# Reading a minibinder's interface with an APT-family kinase

The starting design is a 92-residue minibinder with three helices. It sits against a predicted kinase of the aminoglycoside phosphotransferase (APT) family from Actinomycetes, whose sequence here may be a single domain.

Target: MDEVEVVVAHSQRATLRVGDVFLKVDGDPAHAEREARAMDMAPIPTPAVLWREPPVLAIAAVPGKALGVLGEPSAASPAAWAAAGAAVRKLHDAPLPPWPGPRLDDVAAELDRECAWLLAHAVVPAEVVRRNRAIAEAALRPWTPVFVHGDLQITHVFVDGDEVTGVIDWSEAAPGDAMFDLAILTLGHEERLDEVLAGYGPGADRDVIRAWWSLRSLVASRWLIEHGFDPDARGCEFDVLRSRMREP

Starting design: DERLQEEYSERFRDLIQKLDNAVKDYRRAKRNSGSDSDDRIREAIEQIRDAVRDILEVLIERVERAIEDDPDNEELYEILDALRRAQERLNQ

Folding the sequences together gives this model.
Amino acid sequence: MDEVEVVVAHSQRATLRVGDVFLKVDGDPAHAEREARAMDMAPIPTPAVLWREPPVLAIAAVPGKALGVLGEPSAASPAAWAAAGAAVRKLHDAPLPPWPGPRLDDVAAELDRECAWLLAHAVVPAEVVRRNRAIAEAALRPWTPVFVHGDLQITHVFVDGDEVTGVIDWSEAAPGDAMFDLAILTLGHEERLDEVLAGYGPGADRDVIRAWWSLRSLVASRWLIEHGFDPDARGCEFDVLRSRMREP
Amino acid sequence: DERLQEEYSERFRDLIQKLDNAVKDYRRAKRNSGSDSDDRIREAIEQIRDAVRDILEVLIERVERAIEDDPDNEELYEILDALRRAQERLNQ
Repeated sequence: MDEVEVVVAHSQRATLRVGDVFLKVDGDPAHAEREARAMDMAPIPTPAVLWREPPVLAIAAVPGKALGVLGEPSAASPAAWAAAGAAVRKLHDAPLPPWPGPRLDDVAAELDRECAWLLAHAVVPAEVVRRNRAIAEAALRPWTPVFVHGDLQITHVFVDGDEVTGVIDWSEAAPGDAMFDLAILTLGHEERLDEVLAGYGPGADRDVIRAWWSLRSLVASRWLIEHGFDPDARGCEFDVLRSRMREP
Repeated sequence: DERLQEEYSERFRDLIQKLDNAVKDYRRAKRNSGSDSDDRIREAIEQIRDAVRDILEVLIERVERAIEDDPDNEELYEILDALRRAQERLNQ
């Protein structure tokens, strides 16, 4: 039986599941076009594109199941996590997409702006914000751009046993820092980083990945609060921030 | 073709905002434990259904126009059939 599910809804984009079809609508047709083009360029499994007419993108469901569920330990095997790492390596070795990615100055400005907001609104303890901001500094250094997915969270990577069967939601794909993709994949699942890196291979900088965990968590917090997410929920960006207070 | 893309982008932008607001209201209602929480959840669900209904209507319109331009594209007919079934379900 077919059903309609709201998969994503935020200020400029919505994704609806309609039967076995995912319908993505975007308020900016350039965003929709980049997503479709990123999927075409990616050297790893992507959803089949059924129809593409900006601002609408229709894609098929991918086989398998997500690498994990938000707020829970992942049930996926160490080999599945390593396969995800290998897929990320394959992506990062591919030719760059032909549009610009995030600029270092813009990342730094966003981080400072969102930290200031958090401090002003006291929804996260100030010492938690300051500790994580200090950690995040290590990510704010020049990087050699690679083809990044840009939103490679555990719900966007699908596996069947030990094999990656699809990677979805390419709307943020761009040239960027390889360490960012590795950080997003393991955010809230830091214990899986060794498995990911076993598949990814050499060249990862764990201190930079840790910095991206803090940076991403700080930047995402305001959006999560404004969109009604519980700041006390387990297994989310707020957990990452709090966990830094238990480290030396 | 750019004019058509921009026309639909503007229509979807308003509907996406409507849906986003309704989903935010739902999340907030689910978090609150006040005596009115069940009524607020029910209202938020209805607002989500209304926003989805509006989006489906625009999607159906867009797919129908695409079929007019490419009547041999079987994928469009499958998408349209799925959209119409979803529309029927929302109206039940």

Helix 1 runs from the target's P54 and P55, across its N-terminal strands, to its residues 226–230. Helices 2 and 3 cover the neighbouring sheet, including target V4, L23 and W51.

All structures and changes in binding described here come from computation, and none has been measured. Each candidate is made from, and compared with, the best design so far, called the parent. Residues belong to the binder unless marked as the target's.

## The target's sheet and its edges

Candidate 1. What does A82L do in helix 3, where alanine only grazes target V18?

Result: Predicted affinity rises, and this candidate becomes the parent. L82 packs against target V18 and V21, probably because leucine reaches a hydrophobic patch that alanine is too short to cover. Nearby, R85 meets target D2 and A86 meets target V18, while I55 and L83 lose contacts with the sheet.

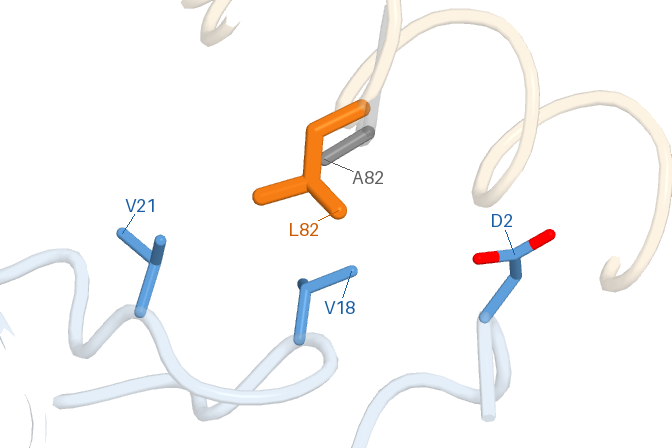
A82L is shown with target D2, V18 and V21; in the close-ups, the old side chain is gray, the new one orange and target residues blue. In every panel, a dashed line is a polar contact in that particular model; the text goes by what most predictions agree on, which may be fewer bonds.

Candidate 2. How do Y8F, L19K and R89A fare together? In the parent, Y8 rests on target P55, L19 on target V6 and A9, and R89 on target E3.

Result: Computed binding goes down sharply, with no reliable placement of the binder, so the parent stays. The edits remove a hydroxyl, put a charge at a hydrophobic contact and take a positive charge away from an acidic neighbour. Any of these could matter, and their effects cannot be separated.

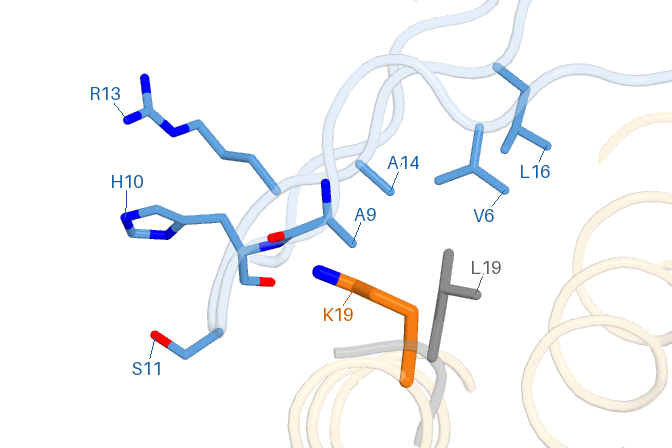
L19K, with the candidate laid onto the parent's pose, is shown beside target V6, A9, H10, S11, R13, A14 and L16.

Candidate 3. What follows from I16F in helix 1, where isoleucine lies against target Q12, R13, A14, V25 and D26?

Result: Predicted affinity is about the same, and the edit is not kept. F16 holds those contacts and adds target S11. Elsewhere, V52 and L83 gain packing on the sheet, but S9 leaves target P29 and P55, and R13 loses its hydrogen bond to the backbone of target G27. The site seems to have room for a ring, with gains and losses roughly cancelling.

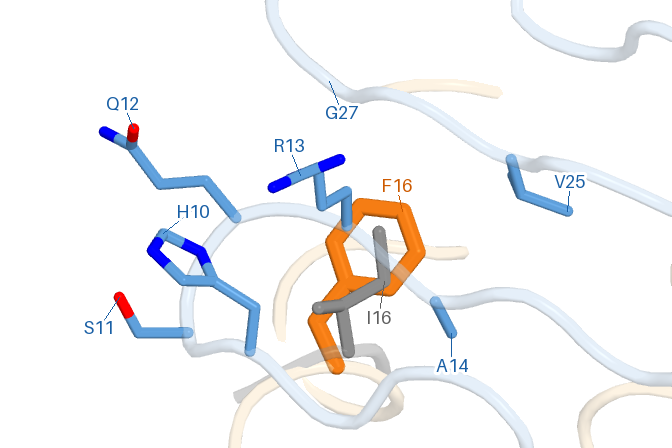
I16F is shown with target H10, S11, Q12, R13, A14, V25 and G27.

Candidate 4. In helix 3, E75 touches target L50. What happens with E75W?

Result: The edit is expected to reduce affinity greatly and is dropped. W75 still touches target L50 and finds no new partner, so the contacts do not explain the loss. A larger, more hydrophobic side chain is not automatically favored beside a leucine.

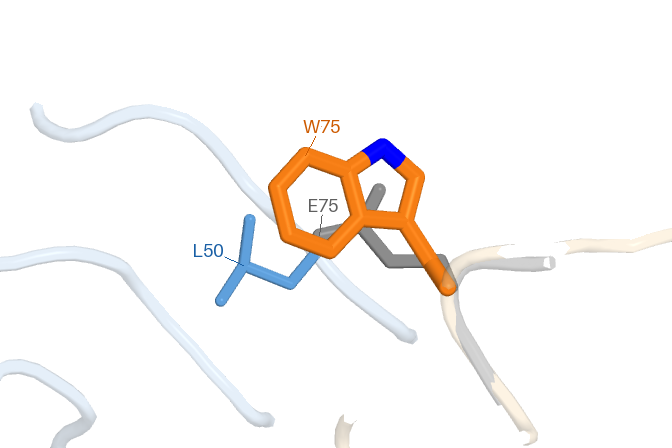
E75W is shown beside target L50.

Candidate 5. How does Y8E affect helix 1, where the tyrosine lies on target P55?

Result: Predicted affinity falls steeply, and the binder's position becomes uncertain. The parent is unchanged. Aromatic rings stack well against proline, and a flexible, charged glutamate probably cannot supply that flat surface.

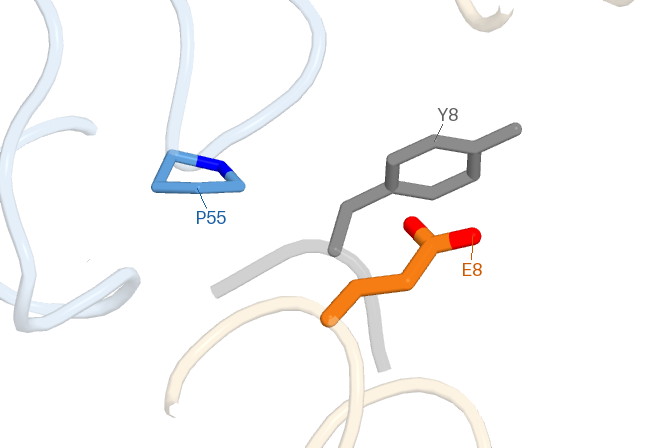
Y8E is shown beside target P55.

Candidate 6. What about A86E, at a helix 3 alanine that contacts target V18 in the parent?

Result: Predicted affinity is much lower, so A86 stays. E86 packs on target V4 and V18, which puts a carboxylate against hydrophobic side chains and near the acidic target D2 and E3. That mismatch is a plausible cause. Although I55, L83 and R89 gain contacts, helix 1 loses some, including the hydrogen bond from D20 to the backbone of target S11.

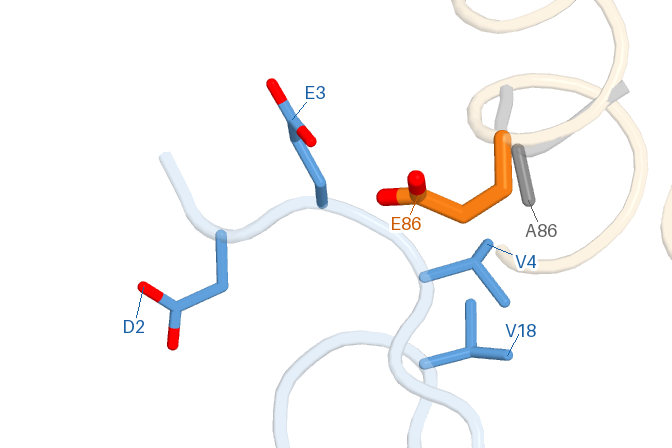
A86E is shown with target D2, E3, V4 and V18.

## The target's prolines and valines

Candidate 7. F12, in helix 1, sits against target V25, P55 and V56. What does F12I do there?

Result: Computed binding drops a long way, no pose can be trusted, and the edit is discarded. Isoleucine is hydrophobic too, but it is smaller and branches close to the backbone. It probably cannot span this patch as the ring does.

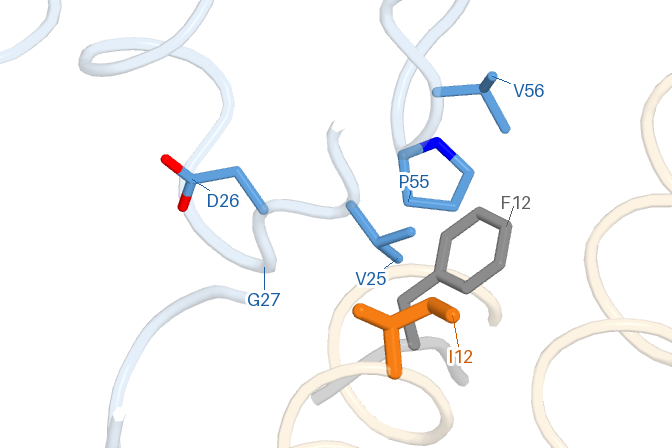
F12I is shown with target V25, D26, G27, P55 and V56.

Candidate 8. What is the effect of E6D, at a helix 1 glutamate that just brushes target P29?

Result: Predicted affinity is lower, and the parent keeps E6. D6 brushes the same proline, so the contacts offer no explanation. Aspartate is generally less favorable in a helix than glutamate, which may make this a cost to the binder's own fold.

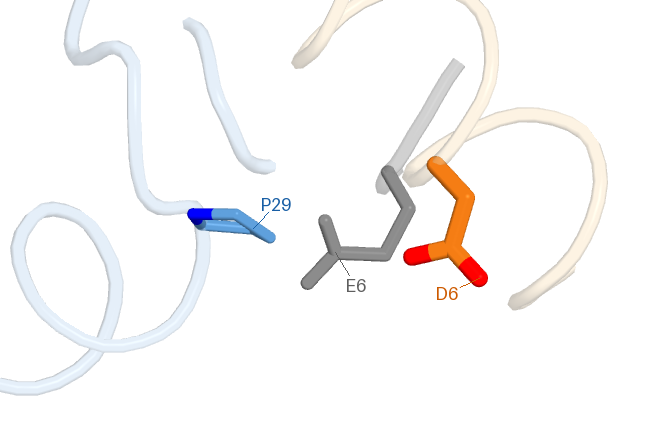
E6D is shown beside target P29.

Candidate 9. Back in helix 3, how does L82V compare with the leucine that packs on target V18 and V21?

Result: Predicted affinity falls, so leucine remains. V82 touches the same valines, while D20 gains contact with target S11 and L83 with target L23. Shorter and less suited to a helix, valine may fill the space less well. Leucine's advantage over alanine also fits a need for reach.

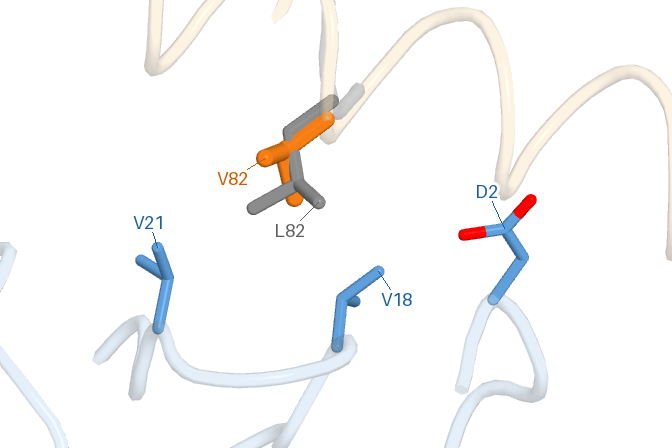
L82V is shown with target D2, V18 and V21.

Candidate 10. What happens when F12M replaces the ring on target V25, P55 and V56 with methionine?

Result: This edit is expected to reduce affinity severely, and it leaves the binding pose in doubt. It is not carried forward. Methionine is long but narrow and flexible, so together with the isoleucine outcome it suggests that the patch prefers a broad, rigid side chain.

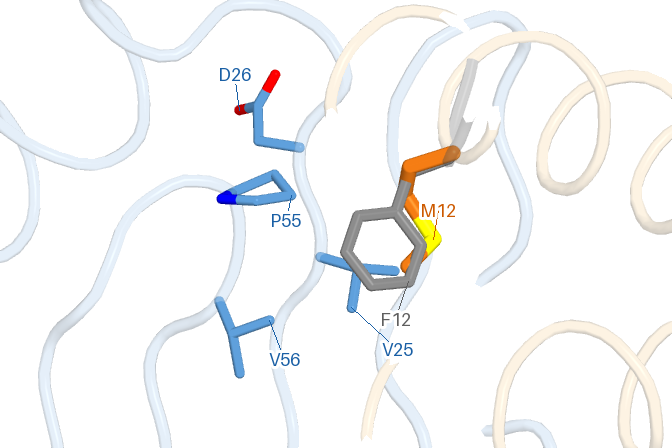
F12M is shown with target V25, D26, P55 and V56.

Candidate 11. With Y8L, leucine takes the place of the tyrosine on target P55. How does that fare?

Result: Computed binding goes down, and Y8 stays. L8 makes no lasting contact with the target, and the binder shifts. Q5 leaves target P54 and S9 leaves target P29 and P55, while L19, L82 and A86 find new partners on the sheet. Since neither leucine nor glutamate substitutes well, the tyrosine ring probably helps hold this end of helix 1 in place.

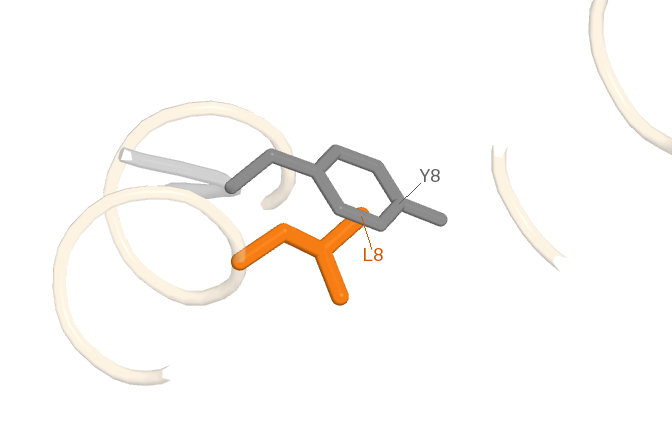
Y8L is shown with the parent laid onto the new pose, and no target residue is near enough to be drawn.

## Along helix 1 and its neighbours

Candidate 12. What comes of V23Q in helix 1, where valine makes only glancing contact with target A9?

Result: Predicted affinity rises substantially, making this the new parent. Q23 packs on target V6, and I55 and L83 regain contact with target L16 and L23, respectively. Glutamine's longer reach and greater helix preference may both help. The contacts hardly account for so large a gain, since the same I55 and L83 contacts also return with A86E.

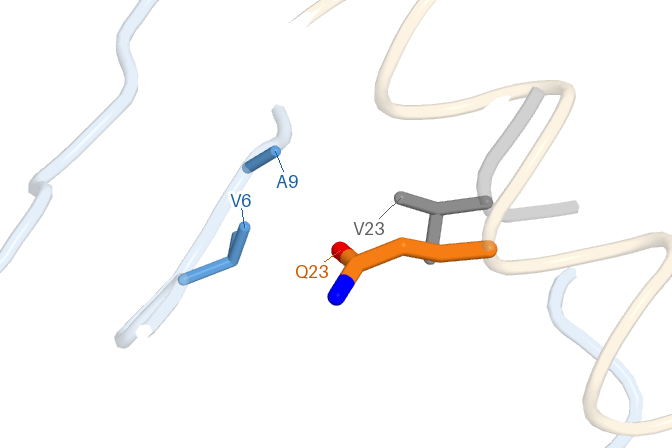
V23Q is shown with target V6 and A9.

Candidate 13. In this parent, F12 still covers target V25, P55 and V56. What does F12L do?

Result: Predicted affinity is far lower, and the edit is set aside. L12 keeps target V25 and P55 but no longer reaches target V56. S9, I16 and I55 lose contacts as well. Like isoleucine and methionine, leucine seems unable to reproduce the ring's coverage.

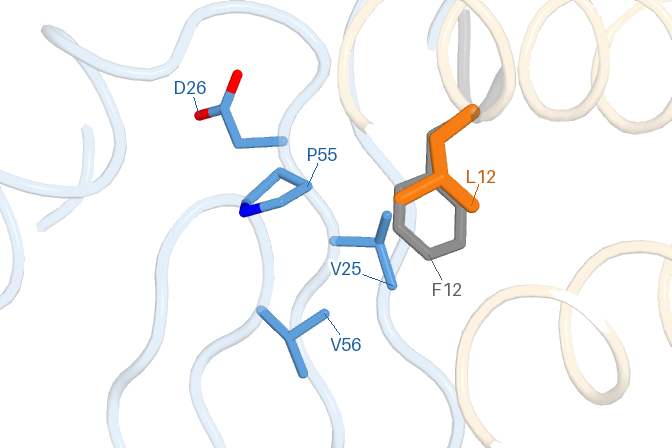
F12L is shown with target V25, D26, P55 and V56.

Candidate 14. How do S9G, R13G and R28F act together in helix 1? S9 touches target G27, P29 and P55. R13 lies against target Q12 and G27, hydrogen bonding to the former and to the backbone of the latter. R28 hydrogen bonds to the backbone of target E226.

Result: The combination is expected to enhance affinity and becomes the parent. The glycines only skim the target, and both arginines' hydrogen bonds are gone, while F28 packs against target E226 and G228. The ring may add useful surface, or the glycines may ease crowding near target G27. No single edit can be given the credit.

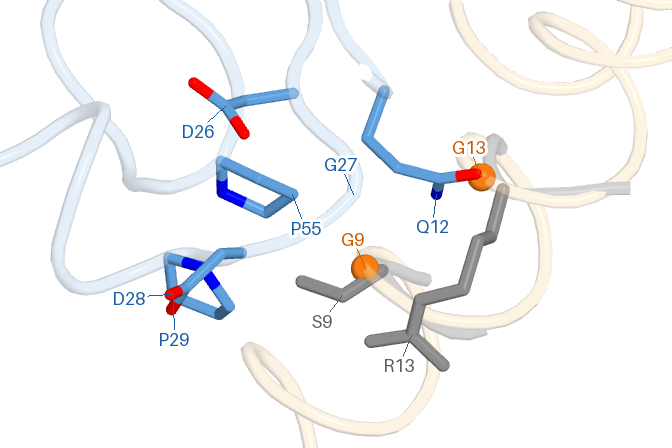
S9G and R13G are shown with target Q12, D26, G27, D28, P29 and P55.

Candidate 15. What do Q5H, R65Y and E78R do as a set? Q5 rests on target P29 and P54, whereas R65 in helix 2 and E78 in helix 3 have no consistent target contact.

Result: Computed binding is essentially unchanged, so the parent stands. H5 keeps the proline contacts and hydrogen bonds to target E53, R78 forms a salt bridge with target D20, and Y65 stays out of steady contact. Meanwhile, I79 leaves target L50, and L82 and A86 leave target V18. The new polar contacts may be offset by this lost hydrophobic packing.

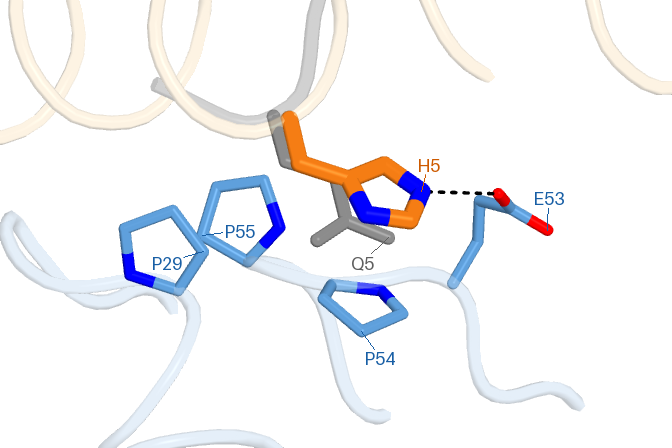
Q5H is shown with target P29, E53, P54 and P55.

## The whole interface

The best design is candidate 14, which carries S9G, R13G, V23Q, R28F and A82L. Its predicted affinity is far higher than the starting design's, and its interface is modelled with confidence.

Final design: DERLQEEYGERFGDLIQKLDNAQKDYRFAKRNSGSDSDDRIREAIEQIRDAVRDILEVLIERVERAIEDDPDNEELYEILDLLRRAQERLNQ

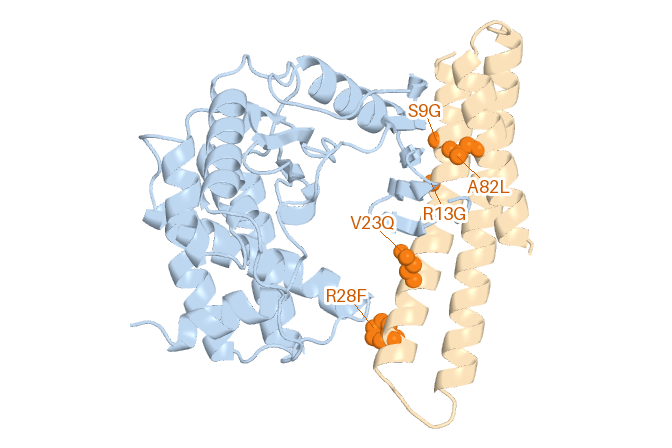
The final complex is shown with the target in pale blue, the binder in pale orange and the side chains that differ from the start as orange spheres.

The predictions favor aromatic rings early in helix 1: F12 across target V25, P55 and V56, and Y8 on target P55. On the sheet they favor hydrophobic side chains of suitable length, with leucine at 82 against target V18 and V21, and alanine over glutamate at 86. Position 16 accepts isoleucine or phenylalanine. Glutamine is strongly preferred to valine at 23, although its contact with target V6 is not evident in the final model. G9, G13 and F28 are supported only as a group.

Other modelled contacts are not tested individually. L19, V52, I55, L59 and L83 cover the sheet, while V63, A66, L76 and I79 gather around target W51. D20 and R27 hydrogen bond to target H227, and R62, R85 and R89 form salt bridges with target E53, D2 and E3, respectively.

The predictions argue against the non-aromatic replacements tried at 8 and 12, as well as aspartate at 6, tryptophan at 75, valine at 82 and glutamate at 86. Above all, they favor side chains whose shape fits the target's proline and valine patches, where being hydrophobic is not enough.